A minibinder for a Fis family transcriptional regulator

The starting design is a 64-residue minibinder that lays its N-terminal strand alongside a strand of the target, a Fis family transcriptional regulator from a Deltaproteobacteria bacterium. All structures here, and all verdicts on binding, are computed rather than measured.

Target sequence: MGHRSFACALIVVAACGTDPSGPGGGDDDDNPGAGEPAELMGITGAHNAVRADVDVEGMTWNTALAALATGFIADCAFEHSSSNERMGVAGFDYIGENLFSSGGFQPTGAQVTDAWASEKADYDYDSNSCNGVCGHYTQIVWRDSTDLGCAVKECNGGYIVSCEYGPGGNFNGQRPY

Starting design: GFVITRDDAPPSEKEFENNSLADLEEMLDYLKKMKKSGGSKGFIKEAIKLAEKYIEKRRKEEGR

This is the structural model for those sequences.
């Protein structure tokens, strides 16, 4: 039996309210990035800003997806996890994945997101085609993706970041929105 | 500093083309370390080729 949550409409007032003690008290769906590691703080918000630019609903941080990302980059390999490792796990039939690496600086969540989202300049929505590489951008704005989780690891004197998306996007022949 | 992203496609030339010689040399060193650590052989090999291509191009432009 589905229950509709009407309370979400009354949010603006609380702004800075904390709920220090109630079990299940205070629904935190106003903070979609709750649970982000300090190193990637703001990455959910940055993704959601890119999605808002094209009128797609925001995503929520998912700790199970973040744990998968952590495991996938644990050996410092800069390569996609196998599709088998991303099927039927964390509550999703399929999980999408974006990869980023940097050297000479430790990336912020905003910098990681901006690097991927810059591919929008090469993406043509009307023809659903790409001049080069656009799959990071199209995954970020994939309407049916509802959750993300990411990890960062210092590797070989640089940094590797993986983000996992549930449900995964980028099906051939489909527009992201 | 420098950034490299990865999806299922070959490495993007744009990520190499707009870098200084110093950054490209750091990218090449980093990519060689990645190759030793494992990971996708095809992508890393192509990324190394791109780094080497743009290092040579930058050196000619700077007279080095």
């Amino acid at each position: 039996m589905g229950h509709r949550s009407f309370a979400c409409a009354l949010i603006v007032v609380a702004a800075c309210g904390t709920d220090p003690s109630g079990p299940g008290g205070g629904d935190d769906d106003d903070n979609p990035g709750a649970g982000e590691p300090a190193e990637l703080m703001g990455i959910t918000g940055a993704h959601n800003a890119v999605r808002a630019d094209v009128d797609v609903e925001g995503m929520t941080w998912n700790t199970a997806l973040a744990a998968l990302a952590t495991g996938f980059i644990a050996d410092c390999a800069f390569e996609h996890s196998s599709s088998n490792e991303r099927m039927g796990v964390a509550g999703f039939d399929y999980i999408g994945e974006n990869l980023f690496s940097s050297g000479g600086f430790q990336p912020t969540g905003a910098q990681v997101t901006d690097a991927w989202a810059s591919e929008k300049a090469d993406y043509d929505y009307d023809s659903n085609s790409c001049n080069g590489v656009c799959g990071h951008y199209t995954q970020i704005v994939w309407r049916d993706s509802t959750d993300l989780g990411c990890a960062v690891k210092e590797c070989n004197g640089g940094y590797i970041v993986s983000c996992e998306y549930g449900p995964g996007g980028n099906f051939n022949g489909q527009r992201p929105y | 500093g420098f950034v490299i992203t990865r999806d299922d496609a070959p490495p993007s030339e744009k990520e190499f083309e707009n870098n200084s010689l110093a950054d490209l040399e750091e990218m090449l060193d980093y990519l060689k370390k990645m190759k030793k650590s494992g990971g996708s052989k095809g992508f890393i090999k192509e990324a190394i080729k791109l780094a080497e291509k743009y290092i040579e191009k930058r050196r000619k432009e700077e007279g080095r």

Binder Phe2, Ile4 and Arg6 pair backbone to backbone with target Gly103, Ser101 and Leu99. Between them, binder Val3 rests on target Phe100 and Phe105, and binder Thr5 on target Trp116. Binder Ile4, Arg6, Met34 and Phe43 gather around target Phe78. The binder's second helix brings Tyr30, Lys33 and Ser37 against target Asn156, while its first helix offers Lys14 to target Asp122. This design is the first reference, the running best against which substitutions are judged.

1. Thr5Ile, Lys14Arg and Ser37Asn in the binder weaken predicted binding. Ile5 keeps target Trp116 and also reaches Phe100 and His136. Arg14 preserves the salt bridge to target Asp122, and Asn37 the hydrogen bond to target Asn156. The contacts do not explain the loss, and the starting design remains the reference.

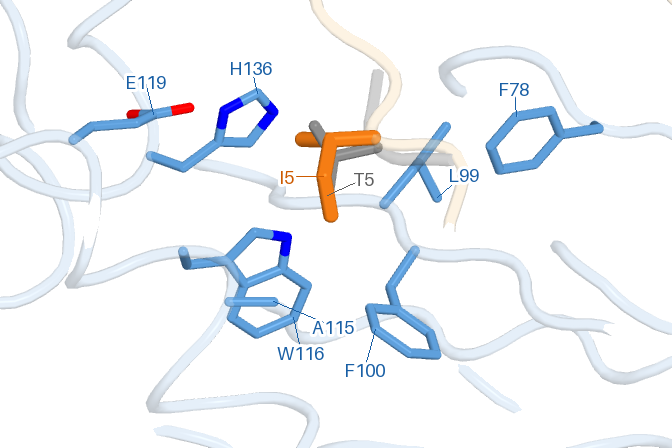
Binder Thr5Ile near target Phe100, Trp116 and His136, with the old side chain gray, the new one orange and target residues blue. Only one of the repeated predictions is pictured each time, with dashes for its possible hydrogen bonds; the text follows the consensus of the predictions, so the two can differ.

2. The design carrying Arg6Lys, Asp8Glu and Tyr30Phe shows a large loss in predicted affinity. It cannot be placed reliably, so only the old contacts guide us. Binder Arg6 hydrogen-bonds to the backbone of target Phe78, and binder Tyr30 to target Ser101, whereas loop residue Asp8 only grazes target His80. Removing the guanidinium or the hydroxyl could be costly, but their effects cannot be separated.

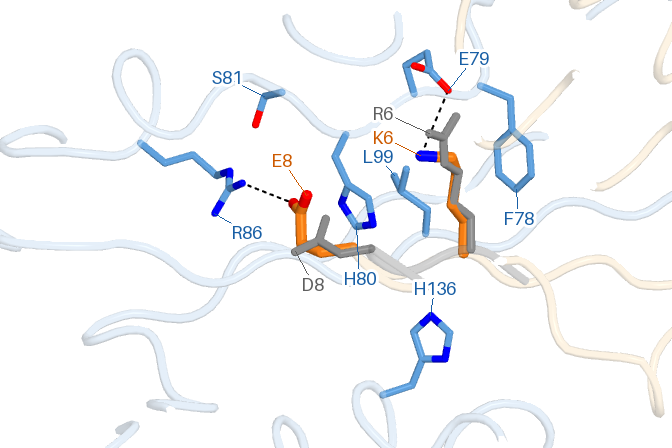
Binder Arg6Lys and Asp8Glu with target Phe78, Glu79, His80 and Leu99.

3. With Phe2Trp, Asp8Lys and Gly39Ser, the binder is expected to bind much more tightly. Trp2 lies on target Ser102 and Gly103 as phenylalanine does, keeping the backbone pairing. In the binder's loops, positions 8 and 39 still only brush target His80 and Glu79. The broader indole may cover the strand better, but the contacts single out no substitution. All three pass into the new reference.

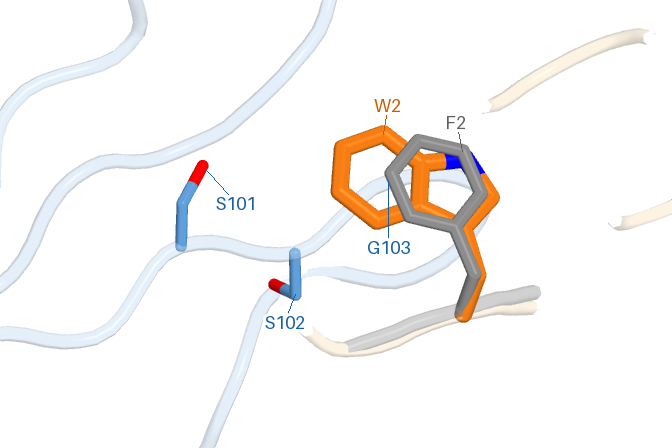
Binder Phe2Trp beside target Ser101, Ser102 and Gly103.

4. According to the prediction, binder Tyr30Ile likely diminishes binding greatly. Tyrosine reaches from the second helix to hydrogen-bond with target Ser101 and lie against Asn156 and Gly158. With isoleucine, no dependable binding mode emerges. A short, branched aliphatic group presumably lacks both the reach and the polar end this site favors.

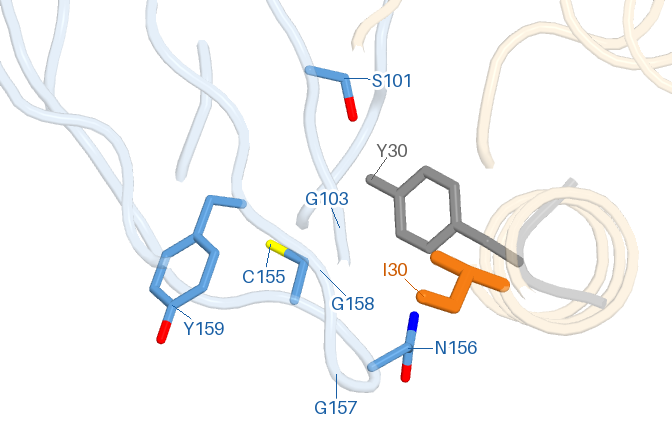
Binder Tyr30Ile with target Ser101, Asn156 and Gly158.

5. Tyr30Glu in the binder, compared with the reference, produces far looser predicted binding. Again the arrangement of the complex is uncertain. Glutamate could in principle accept a hydrogen bond from target Ser101, but it has no ring and its charge is costly to bury, which suggests that polarity alone is insufficient.

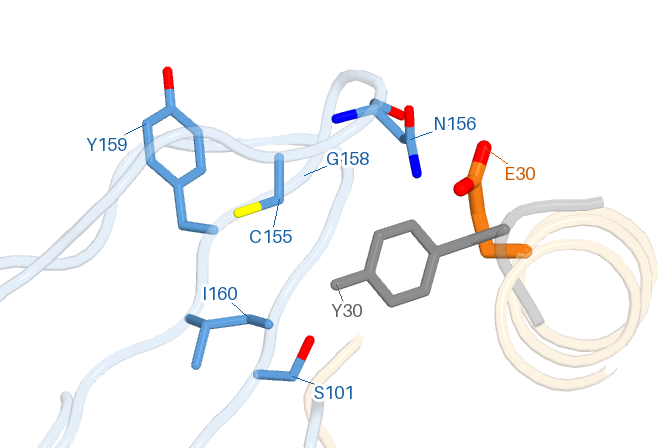
Binder Tyr30Glu near target Ser101, Asn156, Gly158 and Ile160.

6. Should the binder adopt Ile4Val, Ser39Ala and Ser40Val, the target is predicted to be held far more weakly. The new contacts cannot be trusted. In the reference, Ile4 leans from the strand onto target Phe78, while the Ser40 backbone bonds to target Glu79 and Ser39 skims it. Valine might leave a gap at position 4 or strain the loop at position 40.

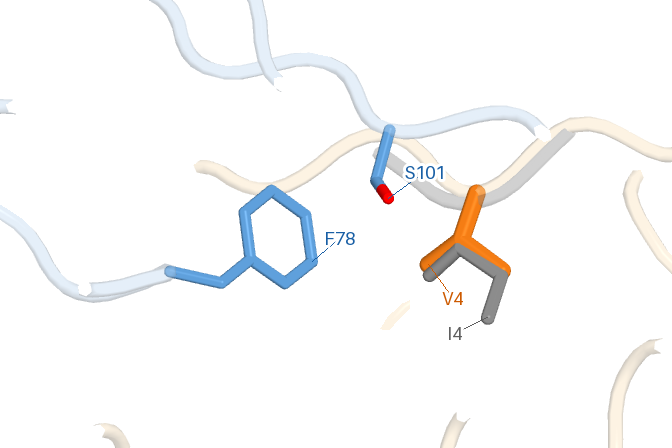
Binder Ile4Val beside target Phe78 and Ser101.

7. Ser39Thr in the binder leaves predicted binding about as it is. This loop residue trades a glancing contact with target Glu79 for packing against Ala77. The extra methyl group apparently gains little at the rim of the interface, and the reference keeps serine.

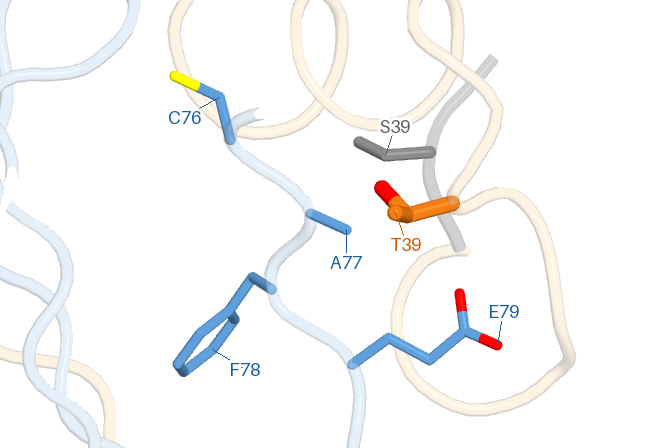
Binder Ser39Thr with target Cys76, Ala77, Phe78 and Glu79.

8. The Lys33Arg design comes out roughly level in predicted affinity. Lysine, on the binder's second helix, hardly reaches target Asn156 in the reference; arginine lies against it and hydrogen-bonds to its backbone. The cost of desolvating and ordering a long side chain may cancel that gain. Lys33 stays.

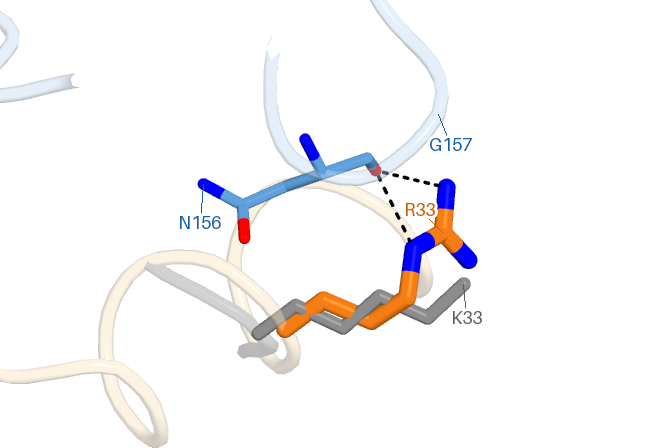
Binder Lys33Arg beside target Asn156 and Gly157.

9. With Trp2Phe, Arg6Glu and Asp7Phe, the binder is expected to bind much less tightly. It finds no well-defined seat. Position 2 reverts to its starting ring, and position 7, in the loop against target Val133, becomes bulky. Binder Arg6 normally runs along target Phe78, Glu79 and Leu99, so a glutamate there could be repelled by Glu79, though this design does not isolate that effect.

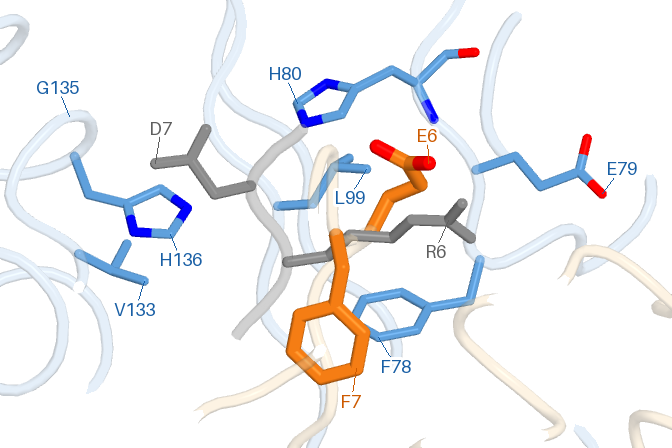
Binder Arg6Glu and Asp7Phe, overlaid on the reference pose, with target Phe78, Glu79, Val133 and His136.

10. The calculation suggests that binder Trp2Gln, Thr5Tyr and Lys14Tyr together diminish binding sharply. No reliable complex results. The substitutions remove the ring over target Ser102 and Gly103, may crowd target Trp116, and take away the charge that pairs with target Asp122. Any of these could contribute.

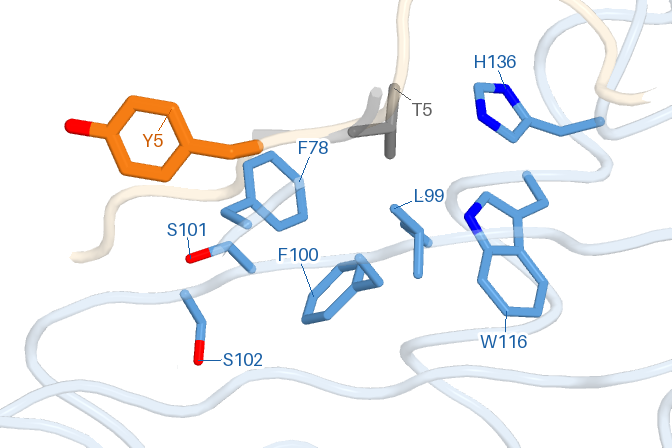
Binder Thr5Tyr near target Phe100, Trp116 and His136.

11. Trp2Tyr, Thr5Phe and Tyr30Thr in the binder, set against the reference, give far looser modelled binding. The docking geometry is unresolved. Threonine is probably too short to replace tyrosine against target Ser101 and Asn156, in keeping with designs 4 and 5. The smaller ring at binder position 2 and the added bulk beside target Trp116 may also matter.

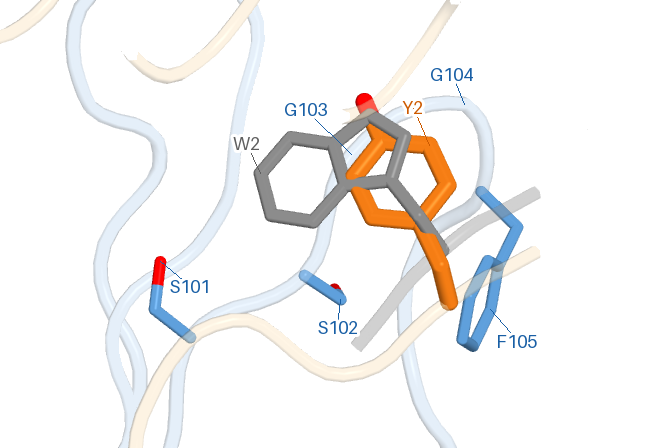
Binder Trp2Tyr with target Ser102, Gly103 and Phe105.

12. If the binder takes Lys8Met, Lys33Met and Met34Phe, its predicted hold on the target becomes much weaker. Yet packing grows: Met8 settles on target His80, Met33 on target Asn156, and Phe34 adds target Ala77 and Ile160 to Phe78. Binder Asp7 shifts from target Val133 to His136. These contacts leave the decline unexplained; more hydrophobic contact need not make a better design.

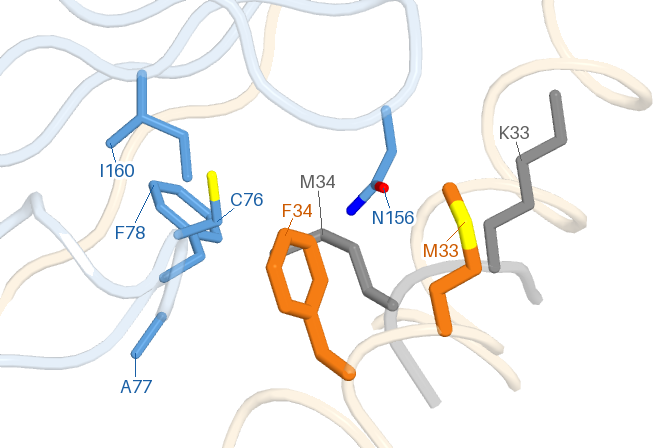
Binder Met34Phe and Lys33Met with target Ala77, Phe78, Asn156 and Ile160.

13. Arg6Ser, Glu26Ala and Ser39Phe in the binder weaken computed binding. Ser6 retains only faint contacts, losing the hydrogen bonds made at that position, including the strand pairing with target Leu99. Binder position 26 has no consistent partner either way. Phe39 spreads over target Asp75, Cys76 and Ala77, binder Thr5 gains target Phe100 and His136, and binder Asp7 leaves target Val133 to bond with His80. These gains may only partly offset the missing arginine.

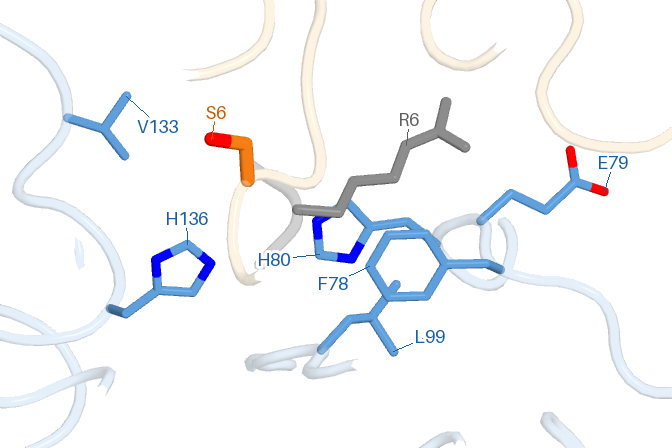
Binder Arg6Ser near target Phe78, Glu79, Leu99 and His136.

14. The design with Trp2Gln alone shows a large drop in predicted affinity. Its position on the target is no longer clear. Glutamine could still pair its backbone with target Gly103, so the likely cause is the missing aromatic face over Ser102 and Gly103, which may pin down this end of the binder's strand.

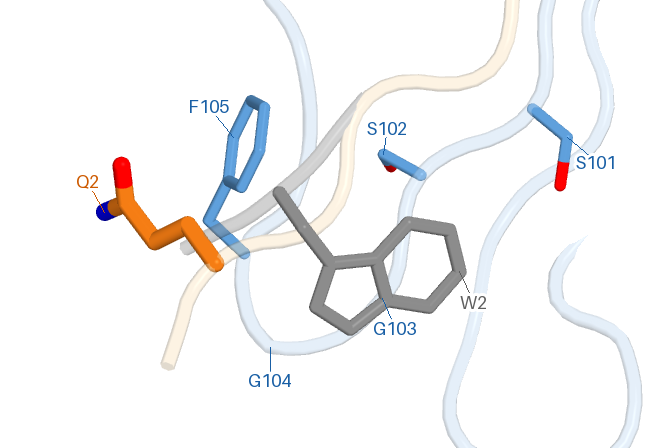
Binder Trp2Gln beside target Ser101, Ser102 and Gly103.

15. With Asp7His, the binder is expected to bind less tightly. Histidine, just past the strand, keeps the contact with target Val133 and adds His136, so lost packing is not the explanation. Aspartate's charge or its preference for turns may suit this loop better.

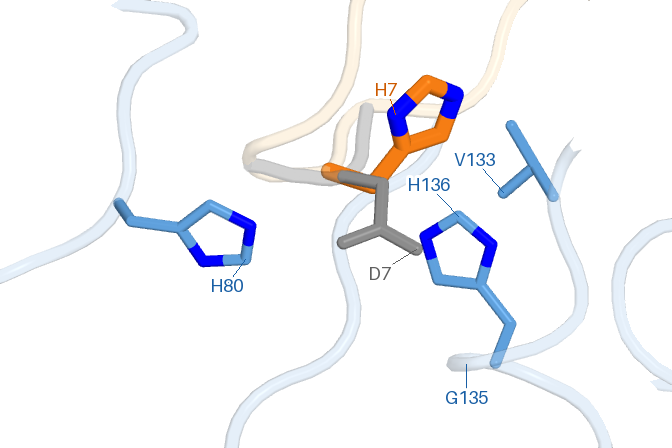
Binder Asp7His with target His80, Val133 and His136.

16. Going by the prediction, binder Tyr30Trp likely enhances binding. Tryptophan gives up the hydrogen bond to target Ser101 for one to the backbone of Cys155. It keeps target Asn156 and Gly158 and extends its packing to Phe78, Ser101 and Ile160. Binder Ile4 gains a hydrogen bond from its backbone to target Ser101, and binder Met34 moves from target Phe78 to Asn156. The indole seems to fill the site more fully while still supplying a donor. This design becomes the reference.

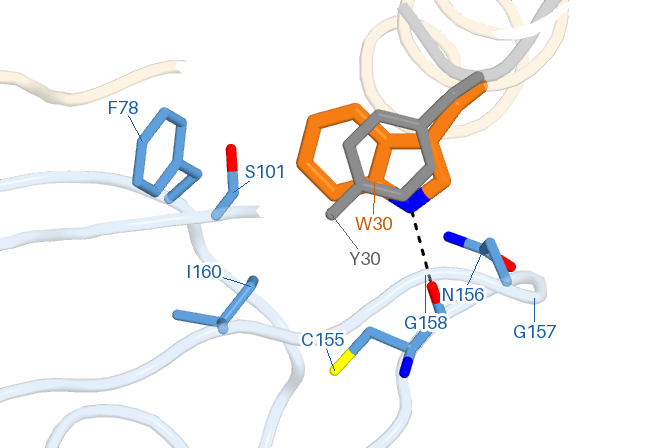
Binder Tyr30Trp among target Phe78, Ser101, Cys155, Asn156 and Ile160.

17. Thr5Pro in the binder, compared with that reference, produces looser predicted binding. Threonine sits against target Trp116, whereas proline makes only marginal contact with it and its neighbors. Proline also lacks an amide hydrogen and restricts the backbone, which probably suits the middle of a paired strand poorly. Thr5 is kept.

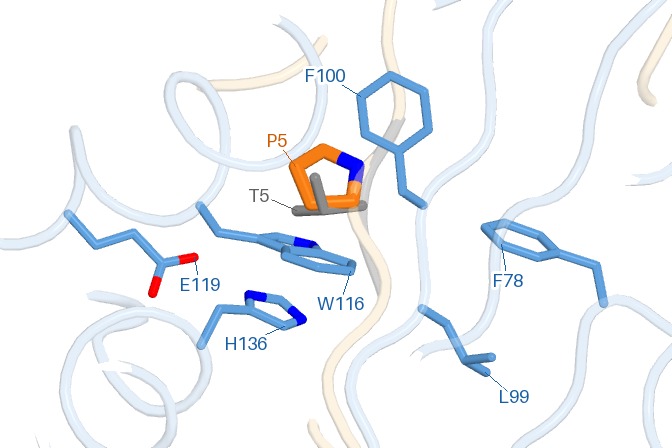
Binder Thr5Pro near target Leu99, Phe100, Trp116 and His136.

The best overall is design 16, which carries Phe2Trp, Asp8Lys, Tyr30Trp and Gly39Ser. It is predicted to bind far better than the start, with a confidently modelled interface.

Final design: GWVITRDKAPPSEKEFENNSLADLEEMLDWLKKMKKSGSSKGFIKEAIKLAEKYIEKRRKEEGR

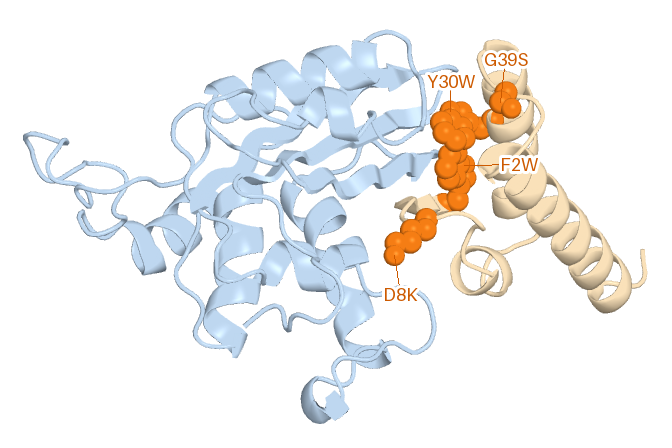
The whole final complex, with the target pale blue, the binder pale orange and the side chains that differ from the start as orange spheres.

For this target, the predictions favor a binder strand paired with target Leu99, Ser101 and Gly103, supported by large aromatic side chains. Binder position 2 wants a ring over target Ser102 and Gly103; the best design has tryptophan, although its advantage over phenylalanine is never isolated. Binder position 30 wants a ring with a hydrogen-bond donor, and there tryptophan improves on tyrosine by itself.

The favored binder also keeps hydrophobic Val3 against target Phe100 and Phe105, Ile4 and Phe43 against target Phe78, and a compact Thr5 beside target Trp116. Its Arg6 runs along target Phe78 and Glu79, and its Lys14 pairs with target Asp122. Support for these choices is less direct, coming mostly from contacts and combined substitutions.

In the binder, the predictions argue against glutamine at position 2, isoleucine or glutamate at 30, proline at 5 and histidine at 7, and more tentatively against replacing Arg6 or enlarging Thr5. Extra contacts at binder positions 33 and 39 bring no predicted gain on their own, so the paired strand and its aromatic anchors come first.